# Mutations at the interface between a nanobody and Protein ORF5

The starting design was a 112-residue nanobody (VHH) that had no well-defined position on its target, Protein ORF5. All structures and outcomes described here came from computation, and no affinity was measured.

Target sequence: MHMFYYSIYDRKARSYGDLISFPSGEKEAAIRWFRDVVMDSDSKNILHRYPEDFDFCYIGYFDKDKGRFYPVDAGIVTIINAGEFFLDSEYRQEEV

Starting nanobody: EVQLVESGGGLVQAGGSLRLSCVASGITFNDWLNAWYRQPPGNERDWVATIFRNRADYADSVKGRFTVSRDNAKNTLYLQMNSLEPEDTATYYCWDDDHGIWGQGTLVTVSS

The predicted pose of the binder on its target:
Amino acid sequence: MHMFYYSIYDRKARSYGDLISFPSGEKEAAIRWFRDVVMDSDSKNILHRYPEDFDFCYIGYFDKDKGRFYPVDAGIVTIINAGEFFLDSEYRQEEV
Amino acid sequence: EVQLVESGGGLVQAGGSLRLSCVASGITFNDWLNAWYRQPPGNERDWVATIFRNRADYADSVKGRFTVSRDNAKNTLYLQMNSLEPEDTATYYCWDDDHGIWGQGTLVTVSS
Repeated sequence: MHMFYYSIYDRKARSYGDLISFPSGEKEAAIRWFRDVVMDSDSKNILHRYPEDFDFCYIGYFDKDKGRFYPVDAGIVTIINAGEFFLDSEYRQEEV
Repeated sequence: EVQLVESGGGLVQAGGSLRLSCVASGITFNDWLNAWYRQPPGNERDWVATIFRNRADYADSVKGRFTVSRDNAKNTLYLQMNSLEPEDTATYYCWDDDHGIWGQGTLVTVSS
């Protein structure tokens, strides 16, 4: 139906990363994808090392029937800060 | 049938209050983005307020006067409007971003 577009905002750099897309019906998959990326404990993974600096944001949607992109009128919407995955038992990753 | 139905509009004196409701049927509100817009007579539709999960954002012109809320158990989006001004006169529309659906609108007229 629609493609939802997301980006990771770096609070320290004050910049948005590359656009990431999922179908509108798969927004839970988009959040799970972000969690998996954050929880990768690779020593070079800055999202894991400094999670409080990164926000997963919803940018807008692409209407595939009209061929038009529609940004969020409220401005970019912050879905979740990566640091929340380390604080909430619902989102915590087991220590191994 | 999928629809959003707004209610609670009407005529009110400046300084007064109104509470708008938007009931969804055929779809269920969730934690995704819902919004209120308004279209003043003879003008374009303007953004008023957005709710996403537990976060609310407001246009500068309504901050501190309007409050958006959502009750997913009742499948209803609300807009509490206080300290109304004649400039708030408009048709108010409910928006569901996840399904791409507008409501039919409810007219608010604020008289001086």

Residues were numbered sequentially along each chain, without an antibody numbering scheme. All mutations were in the nanobody. Each mutant was made from, and compared with, the reference, meaning the best design up to that point.

## The CDR1 and CDR2 loops

N30Q/W32Y/T50A lengthened an amide and reduced an aromatic ring in CDR1, and removed a hydroxyl group in CDR2. None of the original residues had assignable target contacts. The mutant was predicted to be damaging. Its placement was also uncertain, so contacts could not explain the decline.

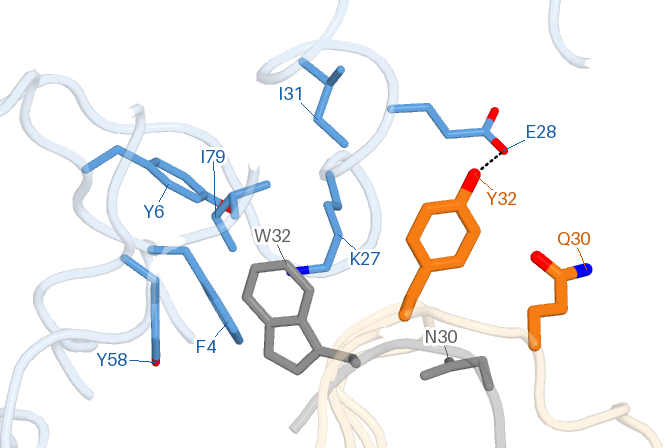
W32Y and N30Q are shown with target F4, K27, Y58 and I79, with old side chains in gray, new ones in orange and target residues in blue. Each close-up shows one of several predicted models, with close polar atoms joined by dashes; some don't hold up in repeat predictions, and the text doesn't count them.

W32T/T50A/R55Y exchanged the CDR1 tryptophan for a small polar residue, shortened position 50 and replaced a CDR2 arginine with tyrosine, all at sites without known partners. The prediction was that these changes were damaging. No reliable binding mode emerged, and the three effects could not be separated.

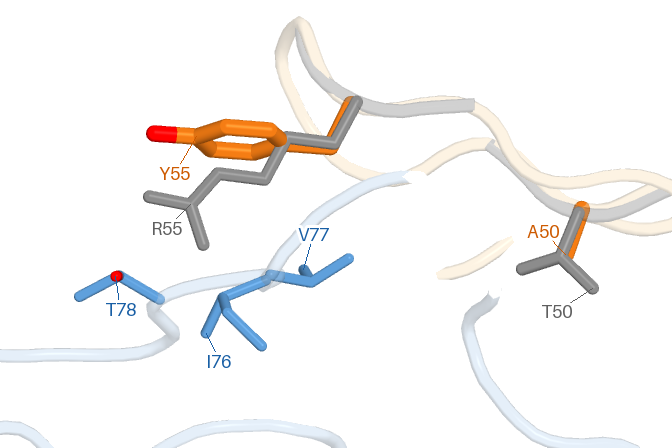
R55Y and T50A are shown with target I76, V77 and T78, with the old binder laid onto the new pose.

W32Y alone replaced the CDR1 indole, whose contacts were undefined, with a phenol. It was predicted to be damaging, and the nanobody remained unplaced. Since every mutant lacking W32 had fared worse, its broad ring may have offered a surface that smaller residues could not match.

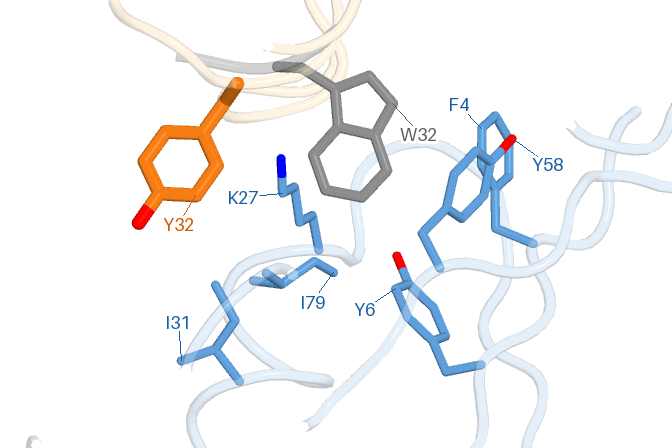
W32Y is shown with target F4, Y6, K27, I31, Y58 and I79.

L33V/T50S/F52A trimmed one CDR1 and two CDR2 side chains, none with an established partner. Together the mutations were predicted to be damaging. Loss of nonpolar surface was a possible cause, although there was no dependable complex in which to check it.

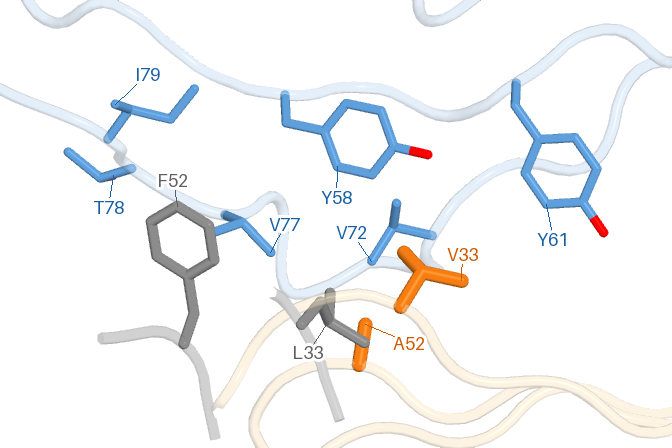
L33V and F52A are shown with target Y58, V72, V77 and I79.

N30M put a flexible, nonpolar side chain in place of a CDR1 asparagine with no defined contacts. The change was predicted to be tolerated, with no clear gain, and was not kept. The binding orientation stayed unresolved.

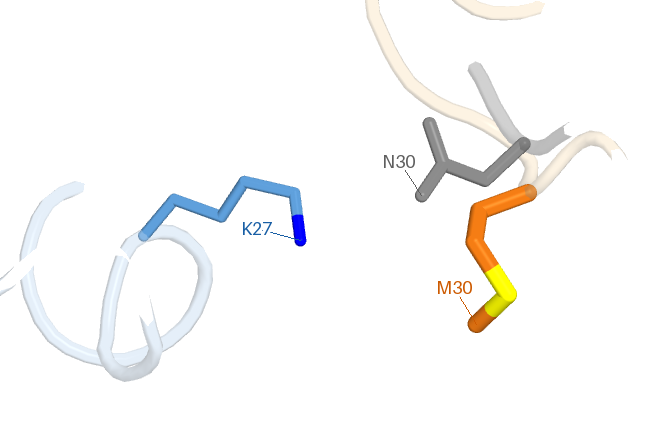
N30M is shown with target K27.

N54T/A56T/D57W introduced two β-branched residues and a large aromatic ring into CDR2, where the old side chains had no identifiable partners. This combination was predicted to be damaging. It gave no trustworthy pose, and the loss could not be traced to any single mutation.

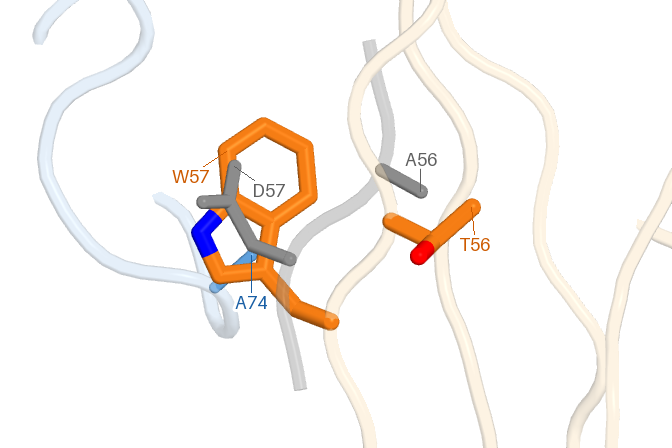
D57W and A56T are shown with target A74.

T50F replaced the small CDR2 threonine, whose contacts were unknown, with phenylalanine. A damaging effect was predicted, again without a settled orientation. Mutants carrying alanine or serine here had also declined, which hinted that threonine's size suited the site, though both had come with other mutations.

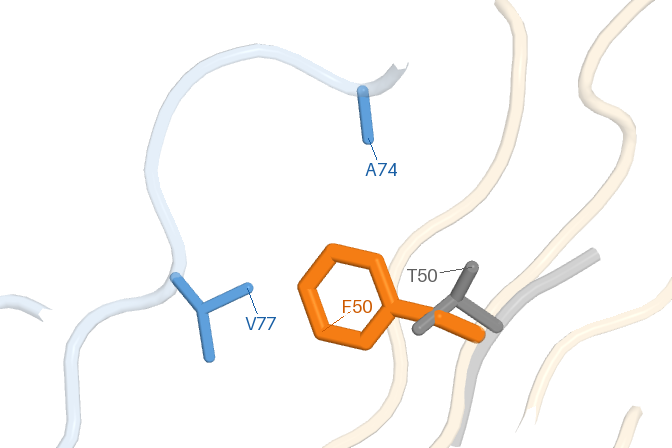
T50F is shown with target A74 and V77.

## CDR3 and the neighbouring loops

L33D/R55Y/D97L added a negative charge to CDR1 and removed charges from CDR2 and CDR3. The original residues had no assignable partners. The mutant was predicted to be damaging, for reasons its uncertain placement did not reveal. The starting design was still the reference.

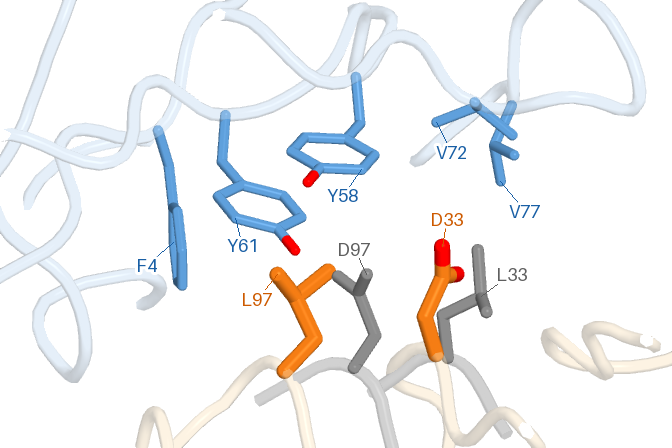
D97L and L33D are shown with target F4, Y58, Y61, V72 and V77.

D97E lengthened a CDR3 aspartate, also without assignable partners, by one methylene group. It was predicted to be advantageous and became the reference. The nanobody now adopted a definite pose, in which its E97 hydrogen-bonded to target Y58 and lay against target Y58 and Y61. Because the charge was unchanged, reach was the likely explanation: glutamate could bring its carboxylate to a tyrosine while resting its aliphatic stem on the rings.

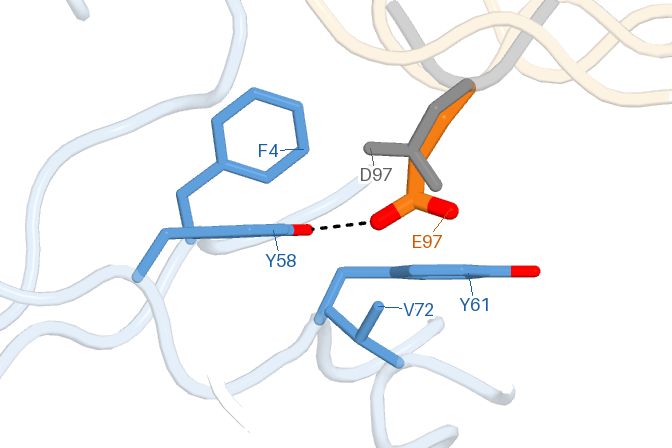
D97E is shown with target F4, Y58, Y61 and V72.

F29L/L33I/N34M altered CDR1, where L33 had rested on target V72 and neither F29 nor N34 had made persistent contact. The set was predicted to be advantageous, and all three mutations were carried forward. Nanobody I33 packed against target Y58 and V77, while L29 and M34 made no lasting contact, and framework Y37 lost its packing on target D73. Branched isoleucine may have fitted this nonpolar patch better, but effects of the other two mutations on loop shape could not be excluded.

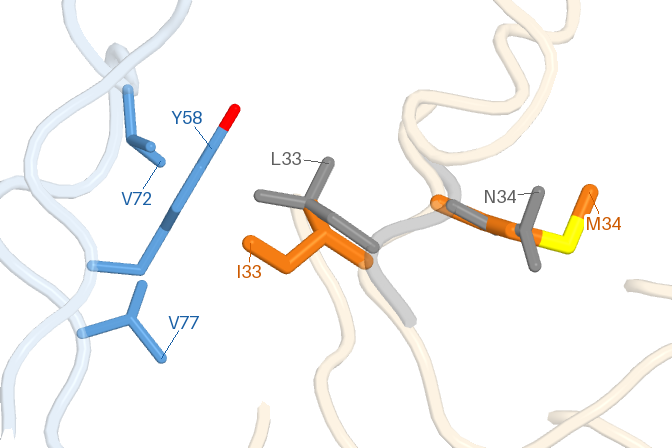
L33I and N34M are shown with target Y58, V72 and V77.

H99R placed a long, positively charged side chain in CDR3, where histidine had not consistently touched the target. It was predicted to be tolerated, and the reference was unchanged. The arginine found no regular partner either, which probably explained the lack of effect.

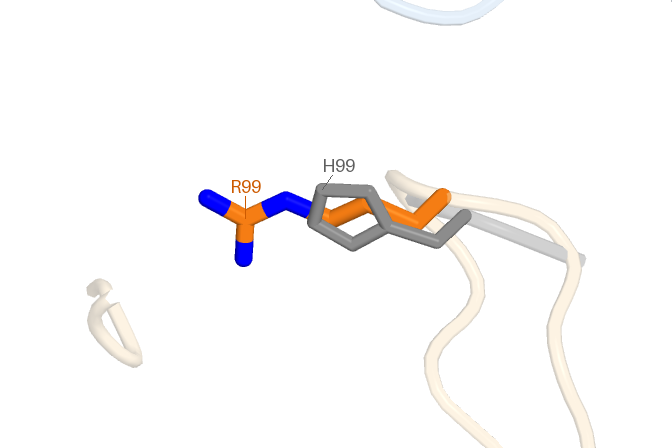
H99R is shown, with no target residue close enough to be drawn.

## Contacts around target Y58 and A74 to I79

I33L/R55I changed a CDR1 residue that had packed on target Y58 and V77, and a CDR2 arginine that had hydrogen-bonded to the backbone of target T78. The pair was predicted to be severely damaging, and the defined pose disappeared. An isoleucine side chain at position 55 could not donate that hydrogen bond, and leucine at 33 may have fitted less well, but their shares of the loss were unknown.

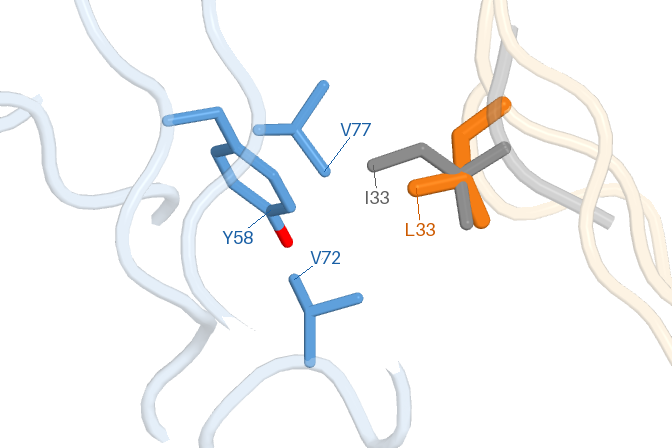
I33L is shown with target Y58, V72 and V77.

I33L/D57Y/E97D involved all three loops. In the reference, I33 had touched target Y58 and V77, D57 had touched target A74, and E97 had engaged target Y58 and Y61. A strongly damaging effect was predicted, and the nanobody could no longer be placed reliably. Shortening residue 97 plausibly broke its hydrogen bond to target Y58, although the other mutations may have contributed.

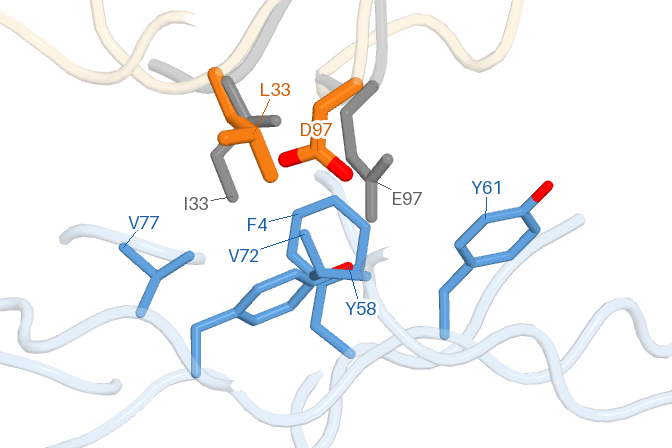
E97D and I33L are shown with target F4, Y58, Y61, V72 and V77, with the mutant laid onto the earlier design's pose.

T50N/E97Q introduced amides at a CDR2 site that had packed on target A74 and at the CDR3 site that had hydrogen-bonded to target Y58. This mutant was predicted to be highly damaging and had no clear binding mode. Glutamine kept the length of glutamate without its charge and may have been a poorer hydrogen-bond acceptor. Asparagine may equally have suited the target's alanine less well than threonine had.

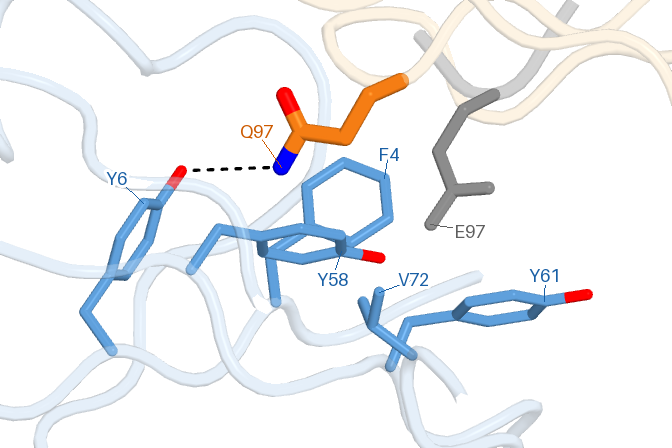
E97Q is shown with target F4, Y6, Y58, Y61 and V72.

D57W/H99R replaced the CDR2 aspartate lying against target A74 and the CDR3 histidine that had no regular partner. The mutant was predicted to be strongly advantageous and became the reference. Nanobody W57 covered target A74 and V77, whereas R99 made no sustained contact. Framework Y37 regained its packing on target D73, and nanobody I33 lost contact with target V77.

Since H99R alone had changed little in the same reference, the gain most likely came from the indole covering a nonpolar surface poorly suited to a carboxylate. D57W had earlier been part of a damaging mutant, so its benefit apparently depended on context, perhaps requiring an established pose or the absence of N54T/A56T.

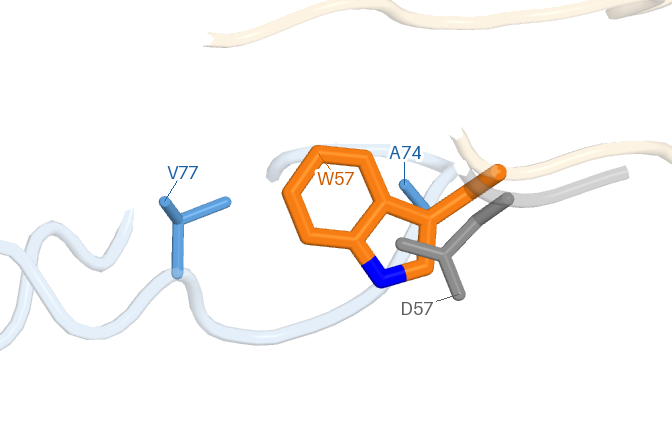
D57W is shown with target A74 and V77.

R53F substituted an aromatic ring for a CDR2 arginine that had hydrogen-bonded to the backbone of target I79. It was predicted to be damaging and was not retained. The phenylalanine made no stable contact, and nanobody E97 lost the packing on target F4 that it had in the reference. The exposed target backbone probably called for a hydrogen-bond donor, which the ring could not supply.

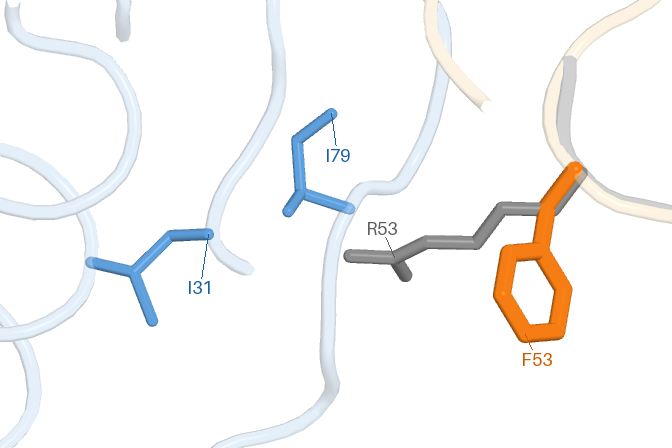
R53F is shown with target I31 and I79.

E97D shortened the CDR3 glutamate that had packed on target F4, Y58 and Y61 and hydrogen-bonded to Y58. On its own, this reversion was predicted to be severely damaging, and the pose became uncertain. The result supported the inference that negative charge was insufficient here without the reach of glutamate, even with W57 present in the nanobody.

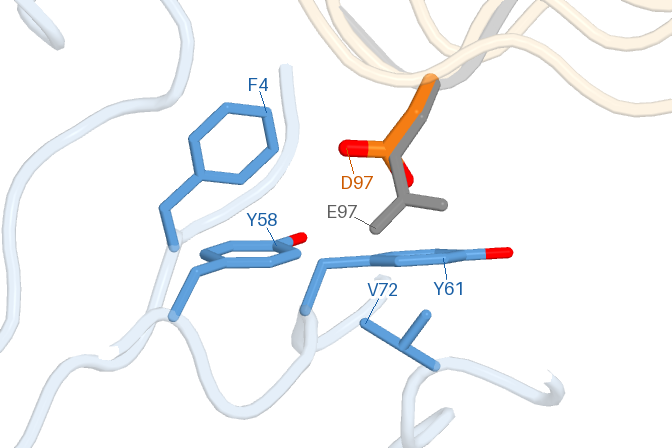
E97D is shown with target F4, Y58, Y61 and V72, with the mutant laid onto the earlier design's pose.

## The interface as a whole

The best design overall carried F29L/L33I/N34M/D57W/E97 in place of D97/H99R. It was predicted to be far better than the starting nanobody, and its interface was modelled with confidence.

Final nanobody: EVQLVESGGGLVQAGGSLRLSCVASGITLNDWIMAWYRQPPGNERDWVATIFRNRAWYADSVKGRFTVSRDNAKNTLYLQMNSLEPEDTATYYCWDEDRGIWGQGTLVTVSS

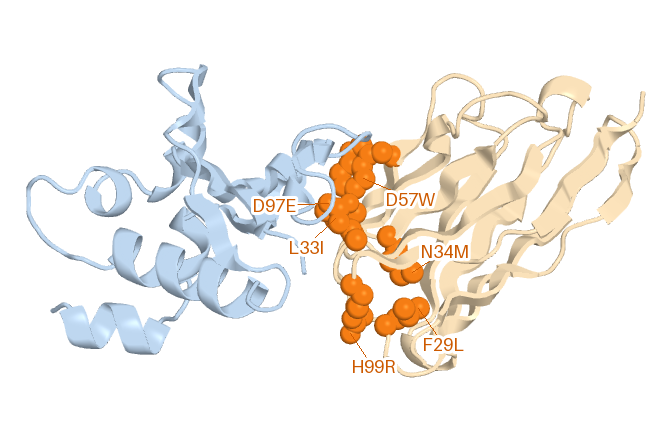
The final complex is shown with the target in pale blue, the binder in pale orange and the side chains that differ from the start as orange spheres.

In the model, the target's aromatic patch was covered by CDR1 and CDR3. Nanobody E97 engaged target F4, Y58 and Y61, supported by I33 on target Y58 and W95 on target Y61. Nanobody W32 spanned target F4, K27, Y58 and I79, and D98 formed a salt bridge with target K27. Along the adjoining stretch, nanobody T50 touched target A74, W57 covered target A74 and V77, and F52 lay on target V77 and I79. In the framework, Y37 hydrogen-bonded to target D73, and W47 packed on target D73 and A74.

The predictions most clearly favored a binder with glutamate at 97, long enough to hydrogen-bond to target Y58, and, in that setting, tryptophan at 57 over the small nonpolar target residues. They also favored keeping tryptophan at 32 and a donor such as arginine at 53 for the backbone of target I79. Less direct evidence supported isoleucine at 33, threonine at 50, phenylalanine at 52 and arginine at 55 for the backbone of target T78. The changes they disfavored were shortening residue 97, shrinking the ring at 32, placing a bulky ring at 50 and replacing backbone-binding arginines with nonpolar side chains.